# A minibinder against bacterial 3-oxoadipate CoA-transferase

The surface covered by the binder on bacterial 3-oxoadipate CoA-transferase is made largely of loops, with contributions from nearby strands and helices. It mixes hydrophobic side chains with basic residues and exposed backbone. Every structure and binding outcome described here was computed, and nothing was measured.

Target sequence: MIDKQTSDLLEVVSRVNEGDTVAIGGFGGAGSPNMLIDALIKNKNAKNLVIVTNNAGQKEEGIAALLKAGKVRKIICSFPRMKDSWVFEDLYRKGEIELELVPQGNMAERLRASGAGIGAFFTPTGYGTALAEGKETREIDGVNYVLEYPIRVDVALIKAAVADRYGNLTYKKTARNFGPVMAMAAKTTIAEVSEVVEAGQLDPECVVTPGIYVNVFIKV

Starting binder sequence: MTELEKAVEELAEAYEEYKGGASEEEFEEAYEKFADAADANPQEVPVEYRLMDLEEVAEEILKELNQ

This is the structural model for those sequences.
């Protein structure tokens, strides 16, 4: 019988190894998988991580707490600075964290390429700007493109609304950014969910992440 | 009025409300719209703006577009 729910938070986060690329879904605050992030901070093997996320976090919570704990070598995000992003700002100013700036749409496509097994793709995004520096370019049918590579993800930590025992997930509208594509891209996907229902109770039309992409989930 | 100018004005408004205690959801929606517009307009939103505070970015873009 398939049941991907667990209560063993320590075992779940032990699946993250030193140097892993970890995608963390959500925008911040309540939409982030904060229970998983807090547990990850306590995992001694989680160090020198590369974090793929929307922004670099706020205050000293969530992603910002992970940064402050010294667990992160590099962050890949679209816009790192926002209200109360002082943890990131301090680390960056001191040269203690590496930053890769990736446009939001480009990040989504690079994650999708990883999940689809696409080795590389051409996109017009970033052509003629600093974002294209050092990258191969090509003109195709009169349009200039930049060669991009997938973002390889070892572990995804995502927040979802409802799961069944198979790991099928639905999302609240505001929490749907990046979660689904991160689940597809990762070798191991761990979900933090608000609600668990019995098998067959999810409307198949509302399932956004099929359970085949989810290894384990924890109810909050 | 361009899509970028519209997205920046909406972001600036949503950000002020968010700083005043409004819900994260509305700010997130405005942010995502802005980020998409920025991706589409790299000449008006060069990469170094991504290291600025979002409020500073909005002010700078509106200043440049009104020249």
């Amino acid at each position: 019988m398939i049941d991907k729910q667990t209560s063993d938070l320590l075992e779940v986060v032990s699946r993250v190894n030193e140097g892993d690329t970890v995608a963390i879904g959500g925008f911040g605050g309540a939409g982030s998988p904060n229970m998983l992030i807090d547990a990850l901070i306590k995992n001694k093997n989680a160090k020198n991580l590369v974090i793929v996320t929307n922004n670099a976090g706020q205050k000293e919570e969530g992603i910002a707490a992970l940064l402050k704990a010294g667990k992160v070598r590099k962050i890949i995000c679209s816009f790192p600075r926002m209200k109360d992003s002082w943890v990131f700002e301090d680390l960056y100013r001191k040269g203690e964290i590496e930053l890769e700036l990736v446009p939001q749409g480009n990040m989504a496509e690079r994650l999708r390429a990883s999940g689809a097994g696409i080795g590389a793709f051409f996109t017009p995004t970033g052509y003629g700007t600093a974002l294209a520096e050092g990258k191969e370019t090509r003109e195709i049918d009169g349009v200039n493109y930049v060669l991009e590579y997938p973002i390889r993800v070892d572990v995804a930590l995502i927040k979802a609304a409802v799961a069944d025992r198979y790991g099928n997930l639905t999302y609240k509208k505001t929490a749907r950014n990046f979660g689904p594509v991160m689940a597809m891209a990762a070798k191991t996907t761990i979900a933090e969910v608000s609600e668990v229902v019995e098998a067959g109770q999810l409307d198949p039309e509302c399932v956004v992440t099929p359970g085949i992409y989810v290894n384990v989930f924890i109810k909050v | 009025m361009t899509e970028l100018e519209k997205a920046v004005e909406e972001l600036a408004e949503a950000y002020e409300e968010y700083k005043g205690g409004a819900s994260e959801e509305e700010f997130e929606e405005a942010y995502e719209k802005f980020a998409d517009a920025a991706d589409a307009n790299p000449q008006e939103v060069p990469v170094e703006y991504r290291l600025m505070d979002l409020e500073e970015v909005a002010e700078e873009i509106l200043k440049e577009l009104n020249q």

The starting design was a helical, 67-residue minibinder. Its helix 2 lay across target F27, F79 and Q104, while helix 3 reached target S78, R81, Y92, L101 and L131. Each step mutated the working design, meaning the best design so far, and was compared with it. All mutations are in the binder.

## 1. A40D+Q43N

The predicted affinity of A40D+Q43N came out ahead of the starting design's. Position 40 in helix 2 had no steady target contact as either residue, and loop residue Q43 had only grazed target T129, a touch that N43 did not keep. Binder D53 gained a contact with target M82, but the contacts did not explain the improvement. Both mutations entered the working design.

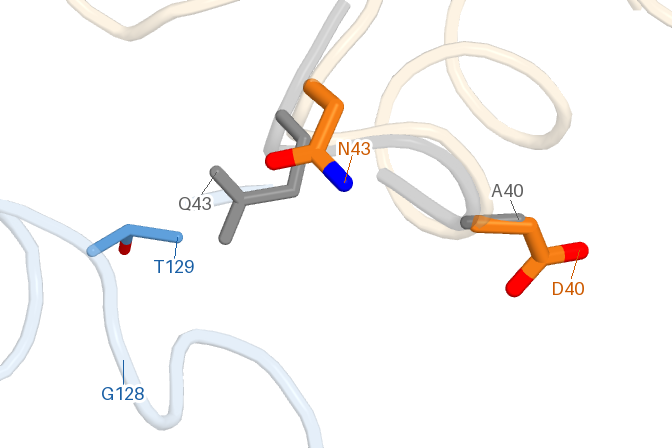
A40D+Q43N near target G128 and T129, with old side chains in gray, new ones in orange and target residues in blue. In every panel, a dashed line is a polar contact in that particular model; the text counts only contacts that most of the models share.

## 2. E28Y

After E28Y, the binder was predicted to hold the target about as tightly as the working design did. In helix 2, E28 had touched target F27 and T174. The tyrosine kept F27 and exchanged T174 for G28, hydrogen bonding to its backbone. Binder R50 gained target P103, while binder V47 lost target A130. Gains and losses may have cancelled, and E28 stayed.

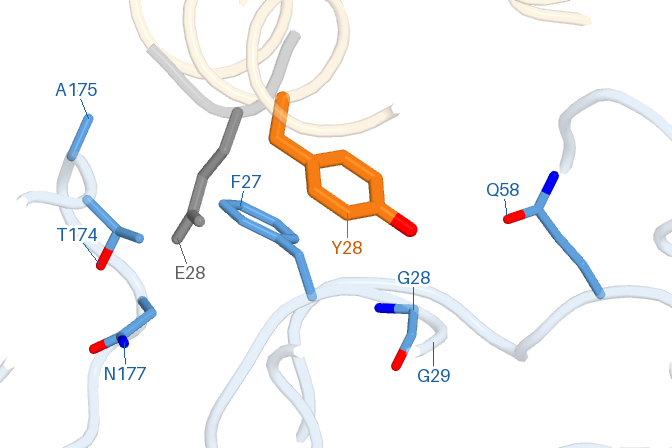
E28Y with target F27, G28, Q58 and T174.

## 3. A35K

A35K produced tighter predicted binding. In helix 2, the alanine had touched target Q104, whereas the lysine lay against target F79, whose ring suits the long aliphatic part of that side chain.

The pose also shifted. Binder E24 and E28 formed salt bridges with target K83, which lost its contacts with binder Y15 and K19, and binder F27 left target F27. The benefit may have come from this rearrangement as much as from the lysine's own contact. A35K was carried forward.

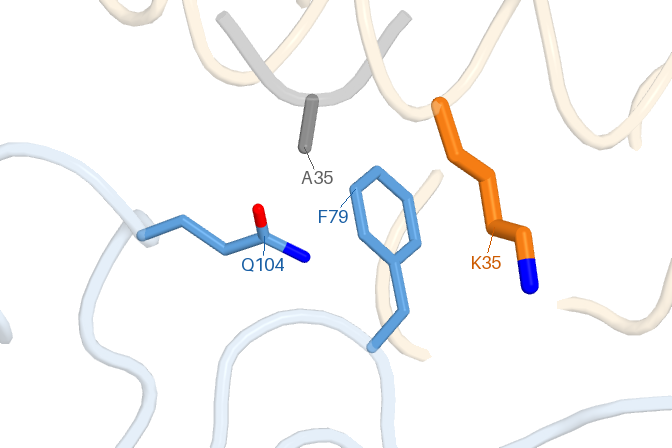
A35K with target F79 and Q104.

## 4. N43D+V47A+L51A

The N43D+V47A+L51A variant was predicted to be a much weaker binder, and it could not be placed reliably on the target. In the shifted pose of the working design, N43 hydrogen bonded to the backbone of target P124 and G126. In helix 3, V47 touched target A130 and L131, and L51 touched target L101. Two alanines would cover less of this hydrophobic surface, and aspartate lacks asparagine's side-chain hydrogen-bond donor. Any of these could have mattered, and none was kept.

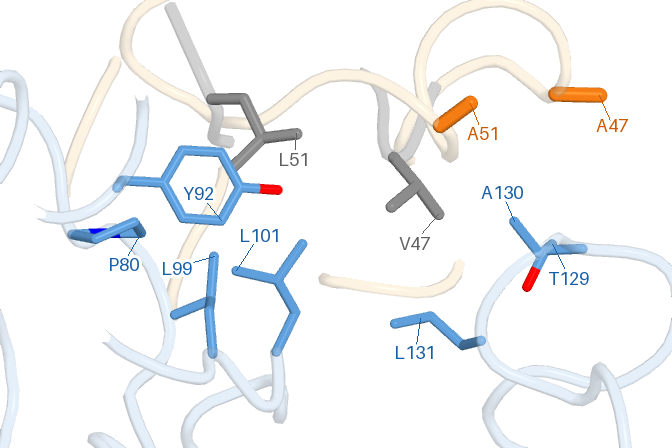
V47A+L51A laid onto the working design's pose, with target Y92, L99, L101, A130 and L131.

## 5. D40E+L51I

In predicted affinity, D40E+L51I came out even with the working design. D40 by now formed a salt bridge with target R176, and glutamate preserved it. I51 kept the backbone hydrogen bond to target R81 but lost leucine's contact with target L101. Elsewhere, binder K35 and D39 gained hydrogen bonds, and binder E56 lost its salt bridge to R81. These conservative mutations seemed tolerated but were not adopted.

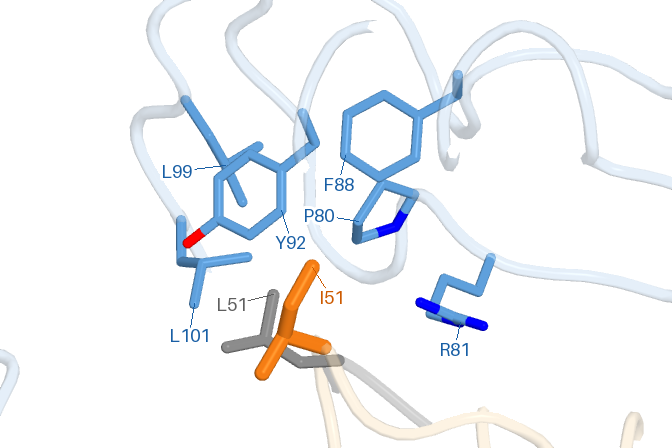
L51I with target R81, Y92, L99 and L101.

## 6. E24I+D36H+R50P

After E24I+D36H+R50P, the predicted hold on the target was far looser, with no dependable bound structure. Binder E24 and D36, both in helix 2, had formed salt bridges with target K83 and R176. R50 in helix 3 had hydrogen bonded to the backbone of target S78 and lain against F79, L101 and P103. The mutations removed both acids and the arginine, and proline may also have distorted the helix. The variant was dropped.

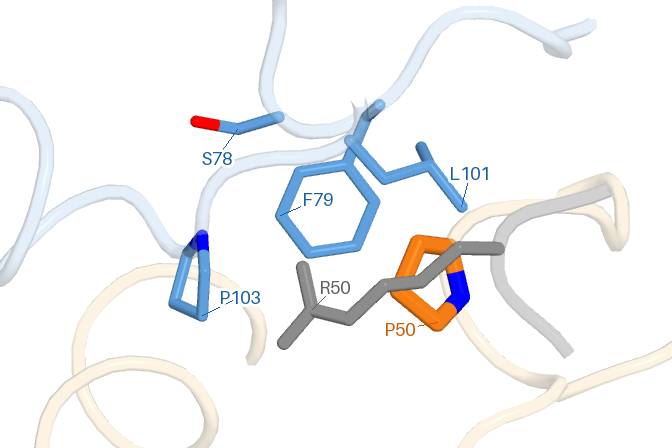
R50P with target S78, F79, L101 and P103.

## 7. K35D+N43D+R50E

K35D+N43D+R50E produced much looser predicted binding, and the model settled on no trustworthy pose. K35 and R50 had both laid long side chains against target F79, and N43 had bonded to the loop at target G126. Shorter, acidic residues probably suit the aromatic ring poorly, and none of the three replacements can normally donate a side-chain hydrogen bond. The working design stood.

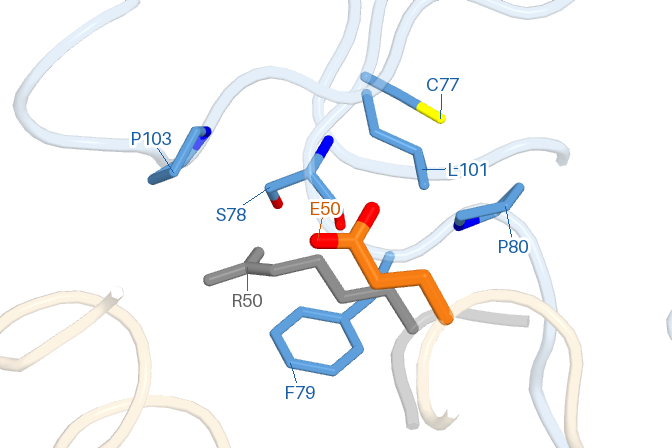
R50E laid onto the working design's pose, with target S78, F79, L101 and P103.

## 8. E24S+R50Y+E56K

The E24S+R50Y+E56K variant was a far weaker binder in the prediction, with its position on the target left uncertain. Serine removed the charge that had paired with target K83. In helix 4, E56 had formed a salt bridge with target R81, which a lysine would tend to repel. Tyrosine may also have failed to match arginine's reach to the target S78 backbone. All three were discarded.

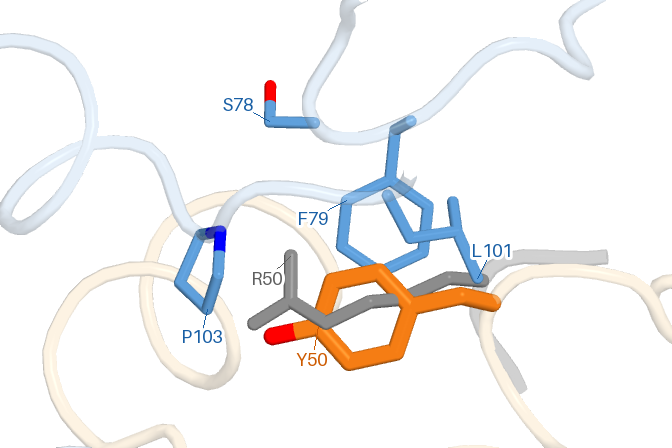
R50Y with target S78, F79, L101 and P103.

## 9. E24Q+P42L

The computed affinity of E24Q+P42L came out well behind the working design's. Q24 still touched target K83 but could not form a salt bridge, and binder E28 lost its bridge to K83 too. In the loop, P42 had rested on target P103 and T125, while leucine kept P103 and traded T125 for L131. Binder A38 and D39 both lost target F79. Lost charge pairing or a less rigid loop could account for the decline, and neither mutation was kept.

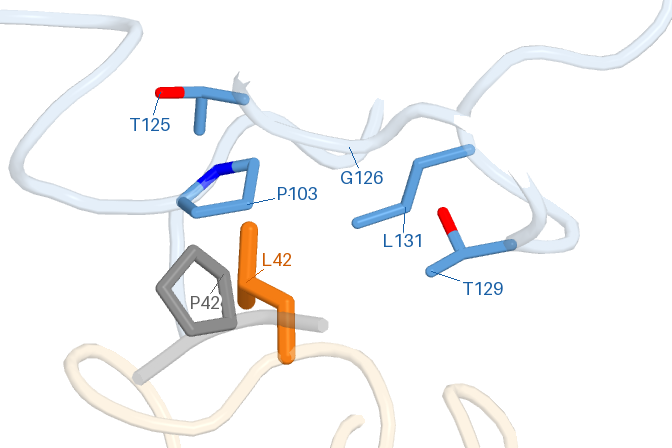
P42L with target P103, T125 and L131.

## 10. V47P+L51D

After V47P+L51D, the binder was expected to hold on much more loosely, and no reliable complex emerged. These helix 3 positions had covered target A130, L131 and L101. Proline can disrupt a helix, and aspartate would bring a charge to a hydrophobic surface, so either could have spoiled the fit. The pair was set aside.

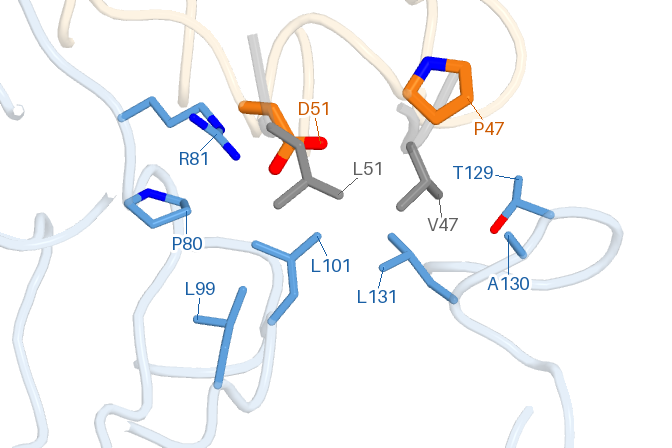
V47P+L51D with target R81, L99, L101, A130 and L131.

## 11. D36S+V47L

D36S+V47L produced much looser modelled binding, although both positions stayed in contact. S36 replaced the salt bridge to target R176 with a hydrogen bond, and L47 touched target A130 and L131 as valine had. Nearby, binder N43 lost its hydrogen bond to the target P124 backbone and shifted toward T129. The missing charge may have been costly, or the larger leucine may have displaced the loop. D36 and V47 were retained.

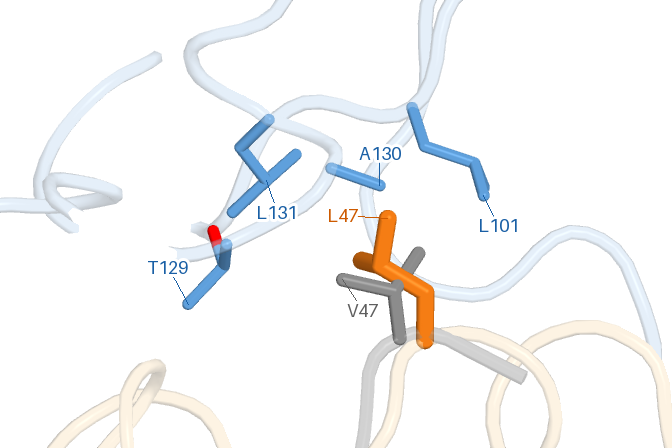
V47L with target L101, T129, A130 and L131.

## 12. Y31W+D53S+L54M

The Y31W+D53S+L54M variant was predicted to be a stronger binder. In helix 2, Y31 had only brushed target F79 and R81, whereas tryptophan settled against F79. Loop residue 53 gave up a salt bridge with target R81, and position 54 in helix 4 lost its contact with target K83. The larger ring is a plausible source of the gain, but it was not tested alone. All three mutations joined the working design.

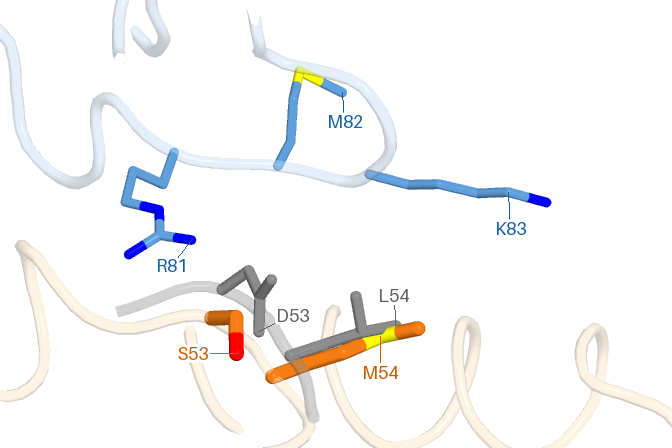
D53S+L54M with target R81, M82 and K83.

## 13. D39I+R50I

The predicted affinity of D39I+R50I came out far behind the working design's. D39 in helix 2 had hydrogen bonded to target S78 and the Q104 backbone. I39 touched target S78, F79, L101 and P103 but made neither bond. I50 reached only target P80, losing all of arginine's contacts. Binder W31 also left F79, and binder E24 left K83. New hydrogen bonds from binder K35, D36 and D40 apparently did not compensate, suggesting that this patch needs polar anchors as well as hydrophobic cover. The variant was dropped.

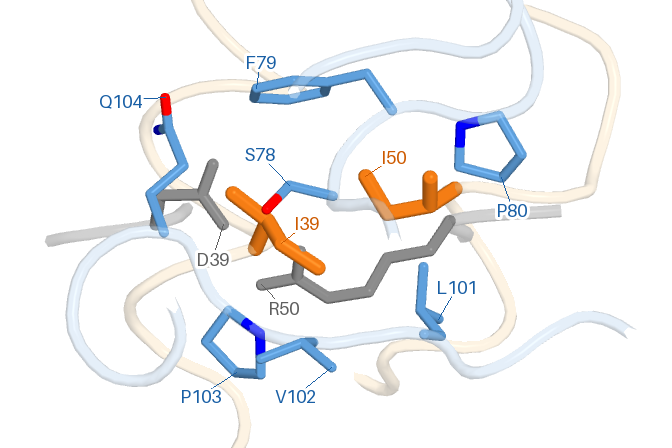
D39I+R50I with target S78, F79, P80, L101, P103 and Q104.

## 14. K35A+N43E

After K35A+N43E, the binder's computed grip was far looser. A35 still touched target F79, though with a much smaller side chain. E43 kept a hydrogen bond to the target G126 backbone and reached T129, but lost the bond to P124. K35A reversed the gain of step 3, and glutamate, like aspartate earlier, removed the amide donor at position 43. Both may have contributed, and neither was adopted.

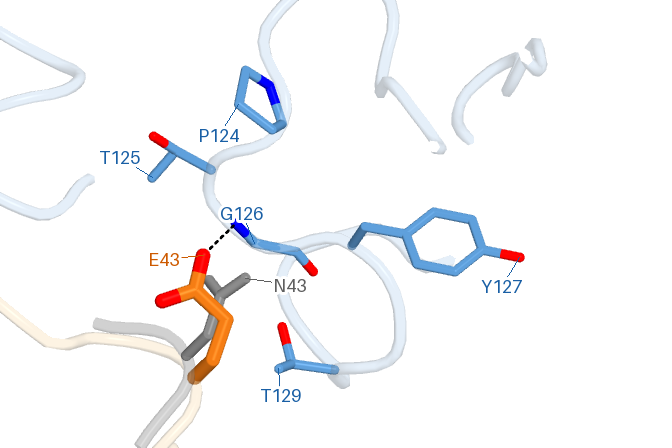
N43E with target P124, G126 and T129.

## 15. K35F+R50F

K35F+R50F produced much looser predicted binding, without a credible placement on the target. Both original residues had lain against target F79. Phenylalanine might seem a natural partner for that ring, but it is rigid and cannot supply arginine's hydrogen bond to the target S78 backbone. Crowding or the loss of that bond may have been responsible. K35 and R50 stayed.

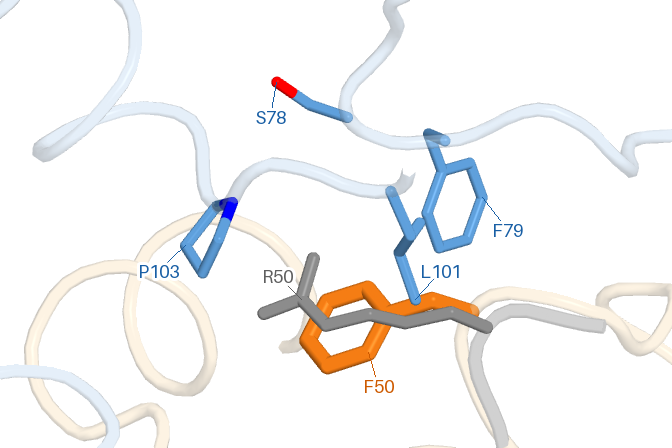
R50F with target S78, F79, L101 and P103.

## 16. L51I+V57L

The L51I+V57L variant was a stronger predicted binder than the working design. L51 had by then been touching target Y92, L99 and L101. Isoleucine kept only L101, along with the backbone hydrogen bond to R81. Position 57 in helix 4 made no steady target contact before or after. Binder W31 moved from target F79 to R81 and M82, and binder E28 gained contact with K83.

The mutated residues' contacts did not explain the gain. Since L51I had come out even alongside D40E, the effect may have depended on V57L or on the mutations of step 12. Both were carried forward.

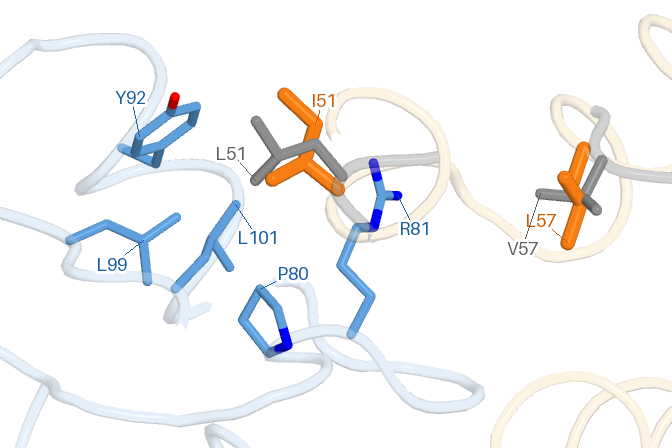
L51I+V57L with target R81, Y92, L99 and L101.

## 17. E56Q

The predicted affinity of E56Q came out even with the working design's. Glutamine lost the salt bridge from helix 4 to target R81 and made no steady contact of its own, while binder N43 gained a touch on target T125. The bridge therefore appeared to add little. E56 was left in place.

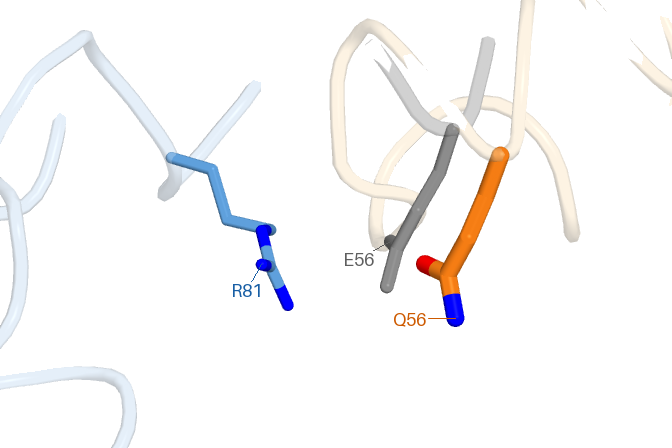
E56Q with target R81.

## The final design

The best design overall came from step 16 and carried Y31W+A35K+A40D+Q43N+L51I+D53S+L54M+V57L. It was predicted to bind far better than the starting design, with a confidently modelled interface.

Final binder sequence: MTELEKAVEELAEAYEEYKGGASEEEFEEAWEKFKDAADDNPNEVPVEYRIMSMEELAEEILKELNQ

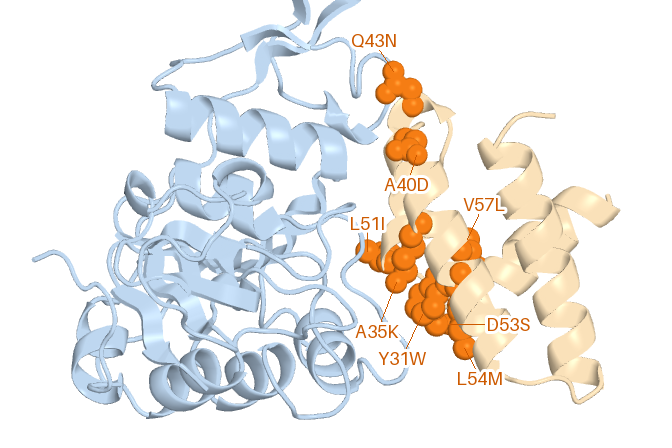
The final complex, with the target in pale blue, the binder in pale orange and side chains that differ from the start as orange spheres.

## What this target wants from a binder

The predictions favored covering target F79, L101 and P103 while hydrogen bonding to the loops around them. Binder F34, K35, A38, D39 and R50 surrounded F79, with D39 and R50 also anchored to target S78. Lysine at 35 was the only gain traced to a single mutation. Every variant that replaced R50 fared far worse, although each carried other mutations too.

Beside this center, the predictions favored proline at binder position 42 and asparagine at 43 against the target loop from P124 to G126. They also favored valine at 47 against target A130 and L131, leucine or isoleucine at 51 near L101, and tryptophan at 31 near R81 and M82. At the edges, acids at binder 24, 36 and 40 paired with target K83 and R176, while the acid at 56 appeared dispensable.

The poorly predicted combinations suggest avoiding proline in helix 3, acids at 35, 43, 50 or 51, and loss of charge at 24 or 36. They also argue against trading the polar anchors at 39 and 50 for purely hydrophobic side chains.